Biochemist: What surface does this 67-residue minibinder cover on its target, the glycoside hydrolase family 8 protein from Ruminiclostridium cellobioparum?

Target: MLLIMVGRAEIDGENVNKKSNYMDRPFWQKAAGASRQYLHISCDKDTGMAPEYAEFDGTPKKLFRDFQFYSDAYRVAMNIGLDAAWFNKDASLGEIVDRLQVFFSENTTFGQYKAYTIKGEPFDEPAMHSVAIIATNAAGSLAARGKYRLQWVRDFWELPLRKGERRYYDNCLYFFCLLMLAGEYNMYI

Starting binder: MRVRFFSEEFLKKLKKVLADLFPDFGDPDDIEIKITRSRDPETGSRRLTFSVRFKKTGKTFTIILSS

A model of the two together, with the target as the first chain:
Amino acid sequence: MLLIMVGRAEIDGENVNKKSNYMDRPFWQKAAGASRQYLHISCDKDTGMAPEYAEFDGTPKKLFRDFQFYSDAYRVAMNIGLDAAWFNKDASLGEIVDRLQVFFSENTTFGQYKAYTIKGEPFDEPAMHSVAIIATNAAGSLAARGKYRLQWVRDFWELPLRKGERRYYDNCLYFFCLLMLAGEYNMYI
Amino acid sequence: MRVRFFSEEFLKKLKKVLADLFPDFGDPDDIEIKITRSRDPETGSRRLTFSVRFKKTGKTFTIILSS
């Protein structure tokens, strides 16, 4: 969440804006740099999964529920993809998405996701937004360099919109990921 | 293969998503989309502009992706 806000603000700050009486470009660059460092700390070294809630030192924070990779954590892959496409300041962030894509490609059935610890251990709880997981993994391919990056984009391209009452979150992320890939992605599909 | 993301199929997908997100509307065929590529004259950043119009209501909005 924080990285995407800072990343968008850095791009929007250059192009939308508000050159006077706003925080200048060096401030936003420093904030984006701090967010990138936090992702290296908080995302798991084996799975690439970020916790939904974390302490300032990056360790997972337990609140009402024990789910670590769940809901808002799904957006981290999209944030890394956007950061790579718009700024390209830290190519090593793509390795986080590489690990995440490997986890889902090799340890799960497509579209049948659960809540997970950041170590990839499943709970007996379905993922709240499976379409968002797919869309954000595909957008993460803007940063990823691993063997599954193209397949995630293809799988997303074929993915139908979510139906039902909970579709708004998934379909909003579907929309943003579609635009991100359209603007920056040049690959065979 | 940028053609696939600016193809007729891409526009159909985008219209379906927009129709779902804006329920007052509901029909993808009532959505017009114009895609424009440019450069920001001040910064030189690449700019991708999506101009969206809902024909039935006349509502419009613009999405600008800039890098």

Structural biologist: A largely hydrophobic, helical patch around the target's Phe175, Leu178 and Leu179, bordered by Trp86, Trp157 and the charged Arg167 and Glu184. The binder lays a helix and its strands across it. Every structure and binding outcome here is predicted, and none is measured.

Biochemist: Call the best design so far the template. Is R4E/L14I/L48A/I63A predicted to improve on it?

Structural biologist: No, it is a setback, with no reliable pose. In the template, binder Leu14 rests on target Phe175 and Leu179, and binder Ile63 on Phe175, while binder Arg4 and Leu48 only graze the target. Reshaping one central side chain and truncating another may leave the patch poorly covered.

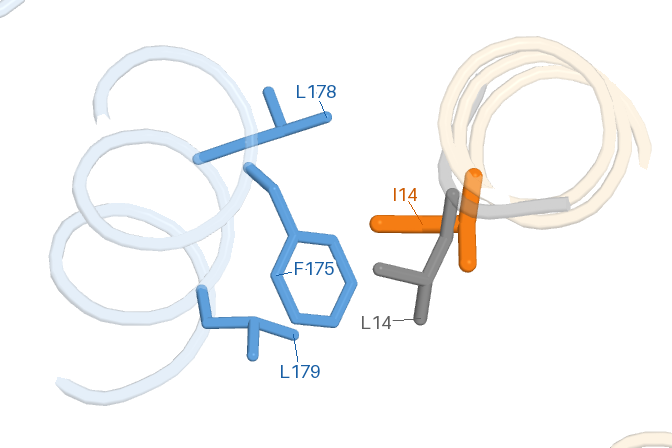
L14I beside target Phe175, Leu178 and Leu179, with the old side chain gray, the new one orange and target residues blue. Each close-up shows one of several predicted models, with close polar atoms joined by dashes; the text follows the consensus of the predictions, so the two can differ.

Biochemist: Is L14W/E42A/R46Y/I63N worth making?

Structural biologist: Probably not; binding is predicted to fall, and the pose is uncertain. Binder Glu42 has no steady contact, but replacing Arg46 removes a salt bridge to target Glu184. Beside target Phe175, the binder's Trp14 may be too bulky and its Asn63 too polar.

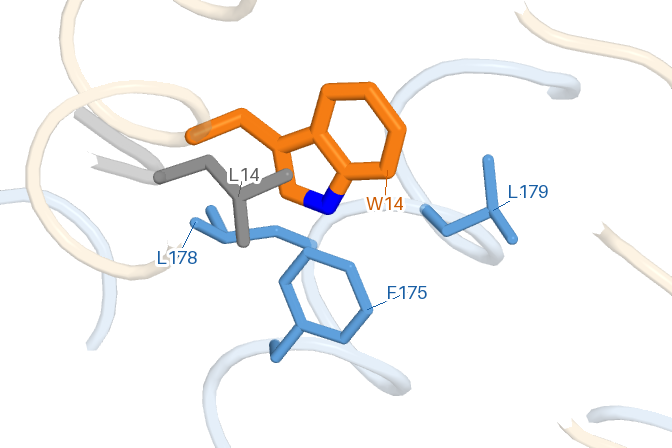
L14W with target Phe175, Leu178 and Leu179.

Biochemist: Does R4E/S67L gain or lose affinity?

Structural biologist: Neither, by prediction, so the template stays. Binder position 4 swaps a glancing contact with target Trp157 for one with Asn186. Binder position 67 moves from target Trp86 to Gly183, while binder Ser66 gains a backbone hydrogen bond to Trp86. These peripheral exchanges may cancel out.

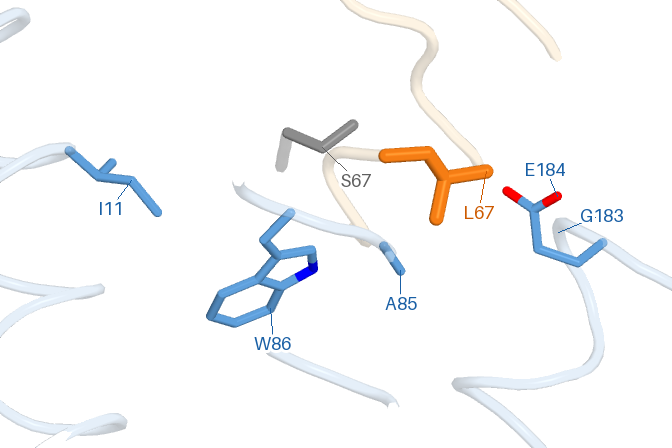
S67L with target Trp86, Gly183 and Glu184.

Biochemist: Would E9A/L65I be an improvement?

Structural biologist: No, the prediction is roughly equal, and neither change is kept. Binder Ala9 hardly reaches target Trp157, which Glu9 lies against. Binder Ile65 meets target Trp86 and Leu179 just as leucine does. The pose shifts and binder Lys13 picks up target Leu178, perhaps making up the loss.

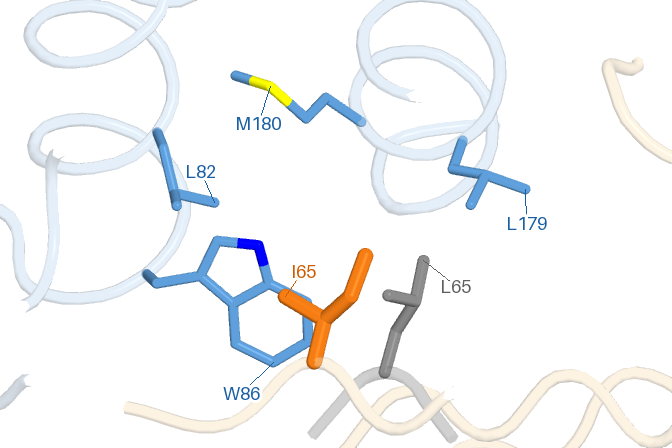
L65I with target Leu82, Trp86, Leu179 and Met180.

Biochemist: What about M1L/V17W/F50L/S66W: worth it?

Structural biologist: Probably not; weaker binding is expected, without a dependable pose. Binder Val17 sits among target Leu161, Tyr174 and Phe175, where tryptophan may not fit. The variant also alters binder Phe50 on target Leu179, binder Met1 on target Met187 and Tyr188, and the marginal Ser66, so the cause stays open.

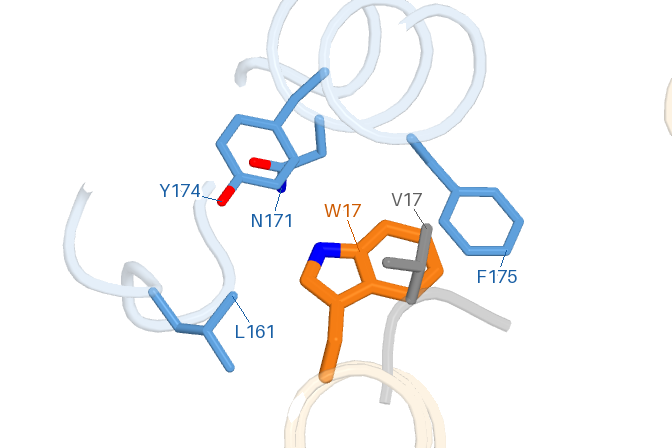
V17W with target Leu161, Asn171, Tyr174 and Phe175.

Biochemist: Which way does affinity go with L14F/T49I?

Structural biologist: It is predicted to rise, and this becomes the template. Binder Phe14 keeps leucine's partners, target Phe175 and Leu179, and its broad ring plausibly suits that nonpolar surface. Position 49 has no steady contact before or after. As the pose shifts, binder Phe10 reaches target Leu179, and binder Lys13 contacts target Leu178 and hydrogen-bonds to Tyr174. Binder Leu18 leaves target Phe175, and binder Arg46 loses its salt bridge.

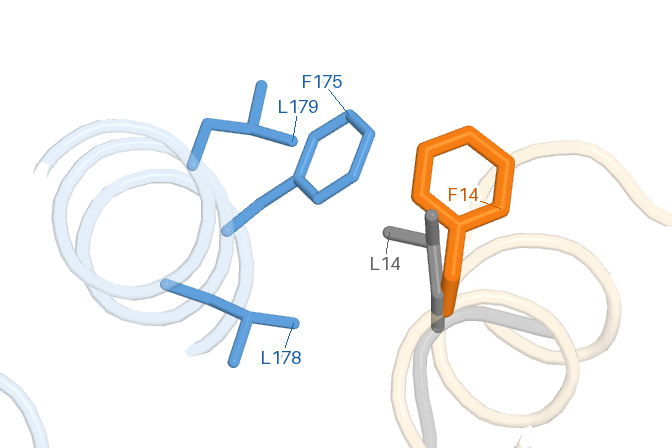
L14F with target Phe175, Leu178 and Leu179.

Biochemist: Does K13Y/L21A improve on that?

Structural biologist: No, it is predicted to be far worse, with no trustworthy pose. Binder Lys13 lays its chain along target Trp157 and Leu178, hydrogen-bonding to the Trp157 backbone and Tyr174, which a rigid tyrosine may not manage. Binder Leu21 nestles among target Tyr168, Asn171, Cys172 and Phe175, and alanine would probably leave a gap.

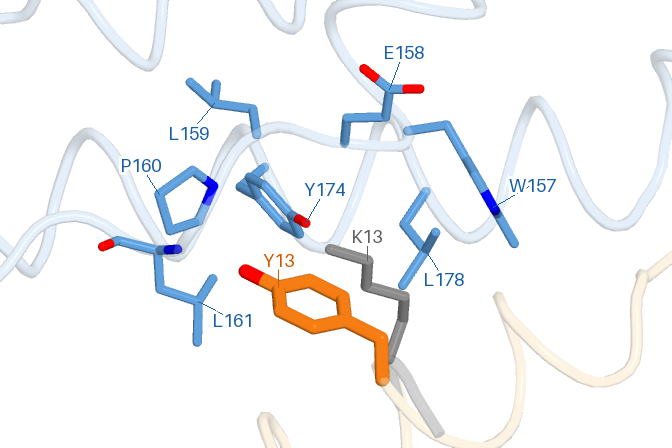
K13Y laid onto the template's pose, with target Trp157, Tyr174 and Leu178.

Biochemist: Is R47K/L65I worthwhile?

Structural biologist: Probably, yes. A gain in binding is predicted, and both changes carry forward. Binder position 65 trades target Trp86 for Leu179 and Met180 while keeping Phe176, so the branched isoleucine may fit better here. Binder Arg47 has no steady contact, and Lys47 lands near target Arg8, a like charge that hardly explains a gain. L65I brought no benefit alongside E9A, so context may matter.

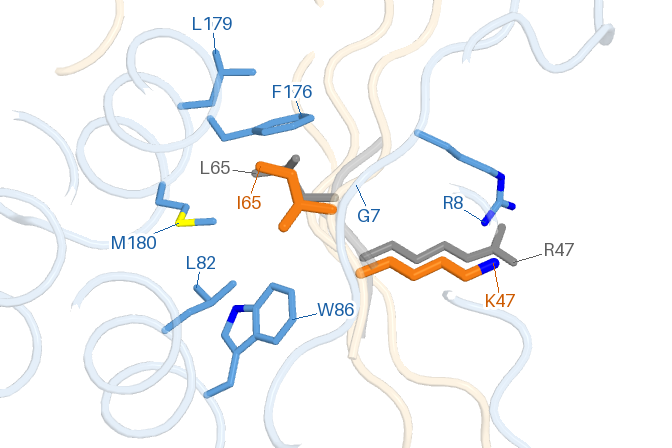
L65I/R47K with target Arg8, Trp86, Phe176, Leu179 and Met180.

Biochemist: Does L21Y/K47G/I63T/I64L lose or gain affinity?

Structural biologist: It loses heavily in the prediction, and no clear pose emerges. Tyrosine may overfill binder Leu21's niche, and threonine puts a hydroxyl where binder Ile63 covers target Phe175 and Leu179. Binder Ile64 lies against target Arg8 and pairs with its backbone. Gly47 removes the like charge near Arg8 but could loosen the binder's strand.

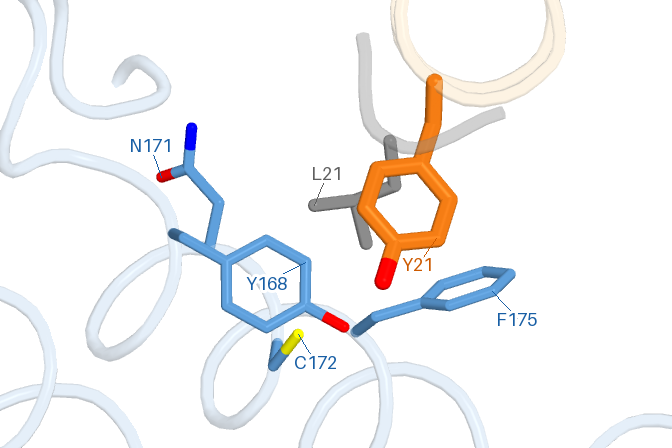
L21Y laid onto the template's pose, with target Tyr168, Asn171, Cys172 and Phe175.

Biochemist: Is R37I/S66P an advance on the template?

Structural biologist: No, a large predicted step backward, leaving the pose unresolved. Binder Arg37 hydrogen-bonds to the target's Gly183 backbone and forms a salt bridge with Glu184; an isoleucine side chain can do neither. Binder Ser66 only brushes the target, but proline lacks a backbone NH and could distort that strand.

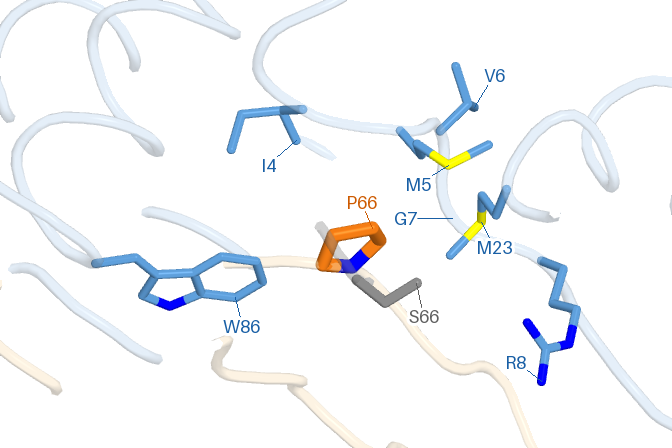
S66P laid onto the template's pose, with target Ile4, Met5, Arg8 and Trp86.

Biochemist: Would R4I/V17A/F61L/I63V pay off?

Structural biologist: Probably not; binding is predicted to drop sharply, and the placement is unreliable. Binder Arg4 has no steady contact, and Phe61 just skims target Ala9 and Glu10. Binder Val17 and Ile63, though, both lie on target Phe175, so shortening them together may strip away central packing.

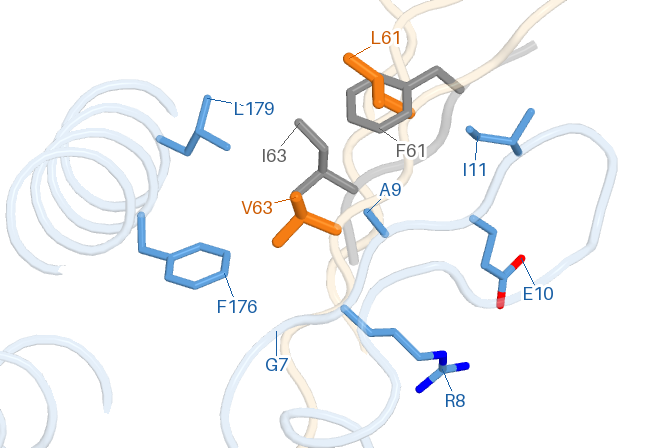
I63V/F61L laid onto the template's pose, with target Ala9, Glu10, Phe176 and Leu179.

Biochemist: Is it a gain or a loss for I35L/D40N?

Structural biologist: A large predicted gain, giving a new template. Neither binder position has a steady contact beforehand; afterward Leu35 lightly touches target Ala182 and Gly183, and Asn40 still has none. Elsewhere, binder Arg2 settles on target Tyr188, and binder Leu48 on target Trp86 and Glu184. The strands may seat better, but the changed residues' own contacts don't explain so large an effect.

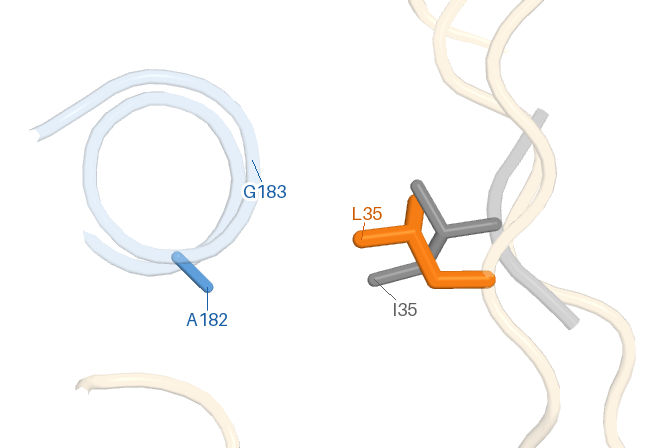
I35L with target Ala182 and Gly183.

Biochemist: Does T43Y/R46F do better than this template?

Structural biologist: No, it is predicted to do much worse, with no convincing pose. Binder Thr43 has no steady contact, but Arg46 now lies on target Trp86 and Phe87 and hydrogen-bonds to the Trp86 backbone. A phenyl ring could pack but cannot supply that bond. The earlier variant with tyrosine here also fell, so this edge may favor a long, flexible donor.

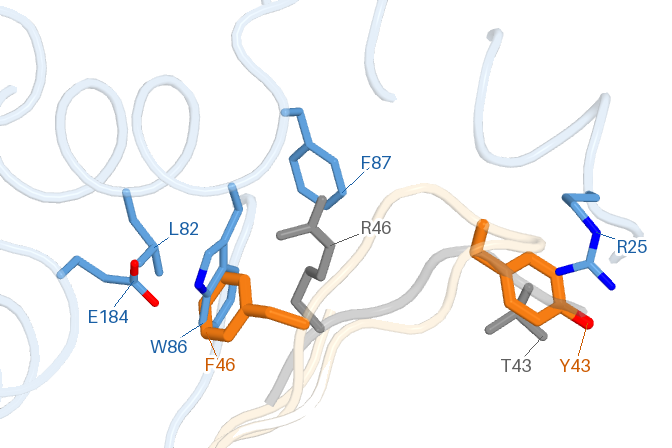
R46F/T43Y laid onto the template's pose, with target Trp86, Phe87 and Glu184.

Biochemist: Is there anything to gain from F22H/R37F/T60K/F61M?

Structural biologist: Probably not; a steep fall in binding is expected, and the pose is in doubt. Histidine adds polarity where binder Phe22 meets target Ile11 and Phe175. Replacing binder Arg37 again removes its hydrogen bond to the target's Gly183 backbone. Binder Thr60 and Phe61 make only slight contact around target Asp12, so they seem less likely causes.

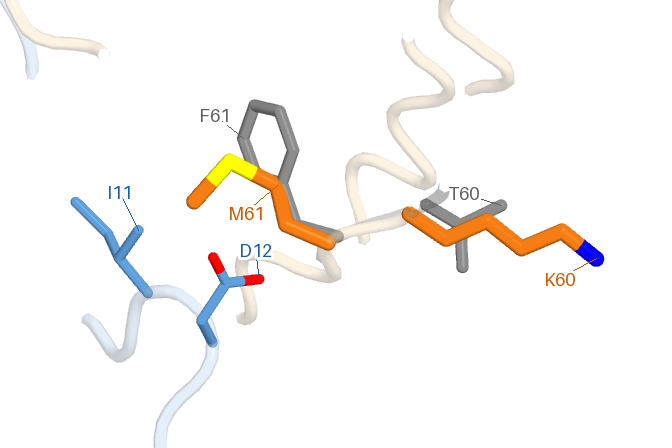
F61M/T60K laid onto the template's pose, with target Ile11 and Asp12.

Biochemist: Does affinity rise or fall with R4I/F10L/K16I/S67N?

Structural biologist: It is predicted to rise, and all these changes are kept. Binder position 10 holds target Leu178 and Ala182 and trades Leu179 for Trp157. Binder Asn67 stays on target Trp86 and Phe87, adding a hydrogen bond to the Trp86 backbone. Binder position 4 still has no steady contact, and 16 still grazes target Leu161.

The pose shifts: binder Phe14 spreads onto target Leu178 and Ala182, perhaps using room the smaller Leu10 leaves, and binder Val17 reaches target Asn171. Binder Lys13 loses target Leu178, and binder Arg46 gives up target Phe87 and its bond to Trp86.

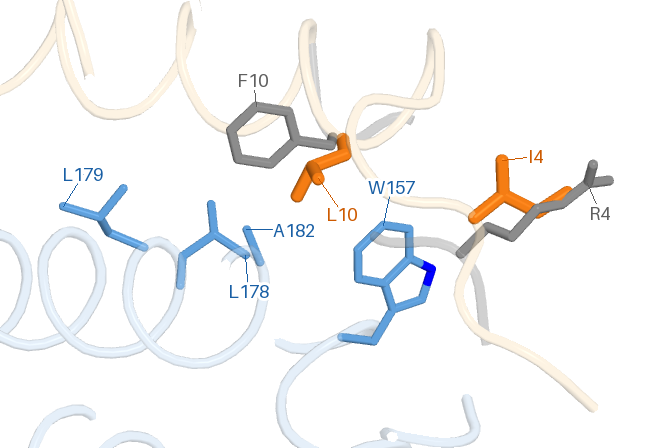
F10L/R4I with target Trp157, Leu178, Leu179 and Ala182.

Biochemist: Which design is best overall?

Structural biologist: That one, carrying R4I/F10L/L14F/K16I/I35L/D40N/R47K/T49I/L65I/S67N. It is predicted to bind far better than the start, with a confidently modelled interface.

Final binder: MRVIFFSEELLKKFKIVLADLFPDFGDPDDIEIKLTRSRNPETGSRKLIFSVRFKKTGKTFTIIISN

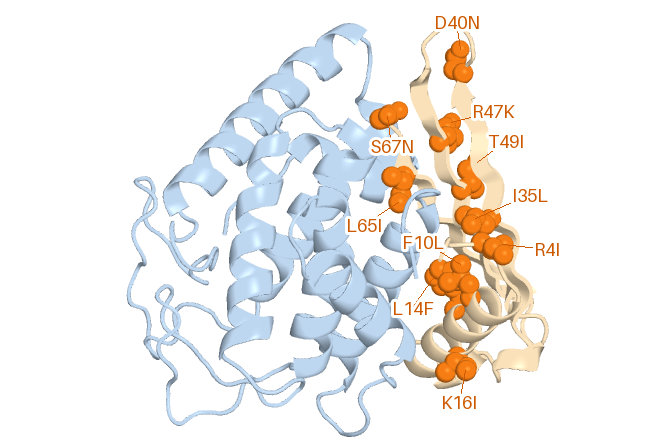
The final complex, with the target pale blue, the binder pale orange and side chains that differ from the start as orange spheres.

Biochemist: So what does this target want from a binder?

Structural biologist: The predictions favor closely fitted hydrophobic cover over target Phe175, Leu178, Leu179 and Ala182. The binder's helix supplies Leu10, Phe14, Val17, Leu18 and Leu21, and its strands add Phe50 and Ile63, with Leu48 and Ile65 against target Trp86.

At the rim, they favor polar side chains that reach backbone or an opposite charge. Binder Lys13 bonds to the backbone of target Trp157, binder Arg37 to that of Ala182, and binder Asn67 to that of Trp86. Binder Asp20 pairs with target Arg167, while binder Arg46 pairs with target Glu184 and bonds to the Ala85 backbone.

They disfavor variants that shrink or greatly enlarge binder positions 17 and 21, make 63 smaller or polar, or put aromatic or aliphatic groups in place of Lys13, Arg37 or Arg46. Every step combines changes, so these preferences for individual positions remain inferences.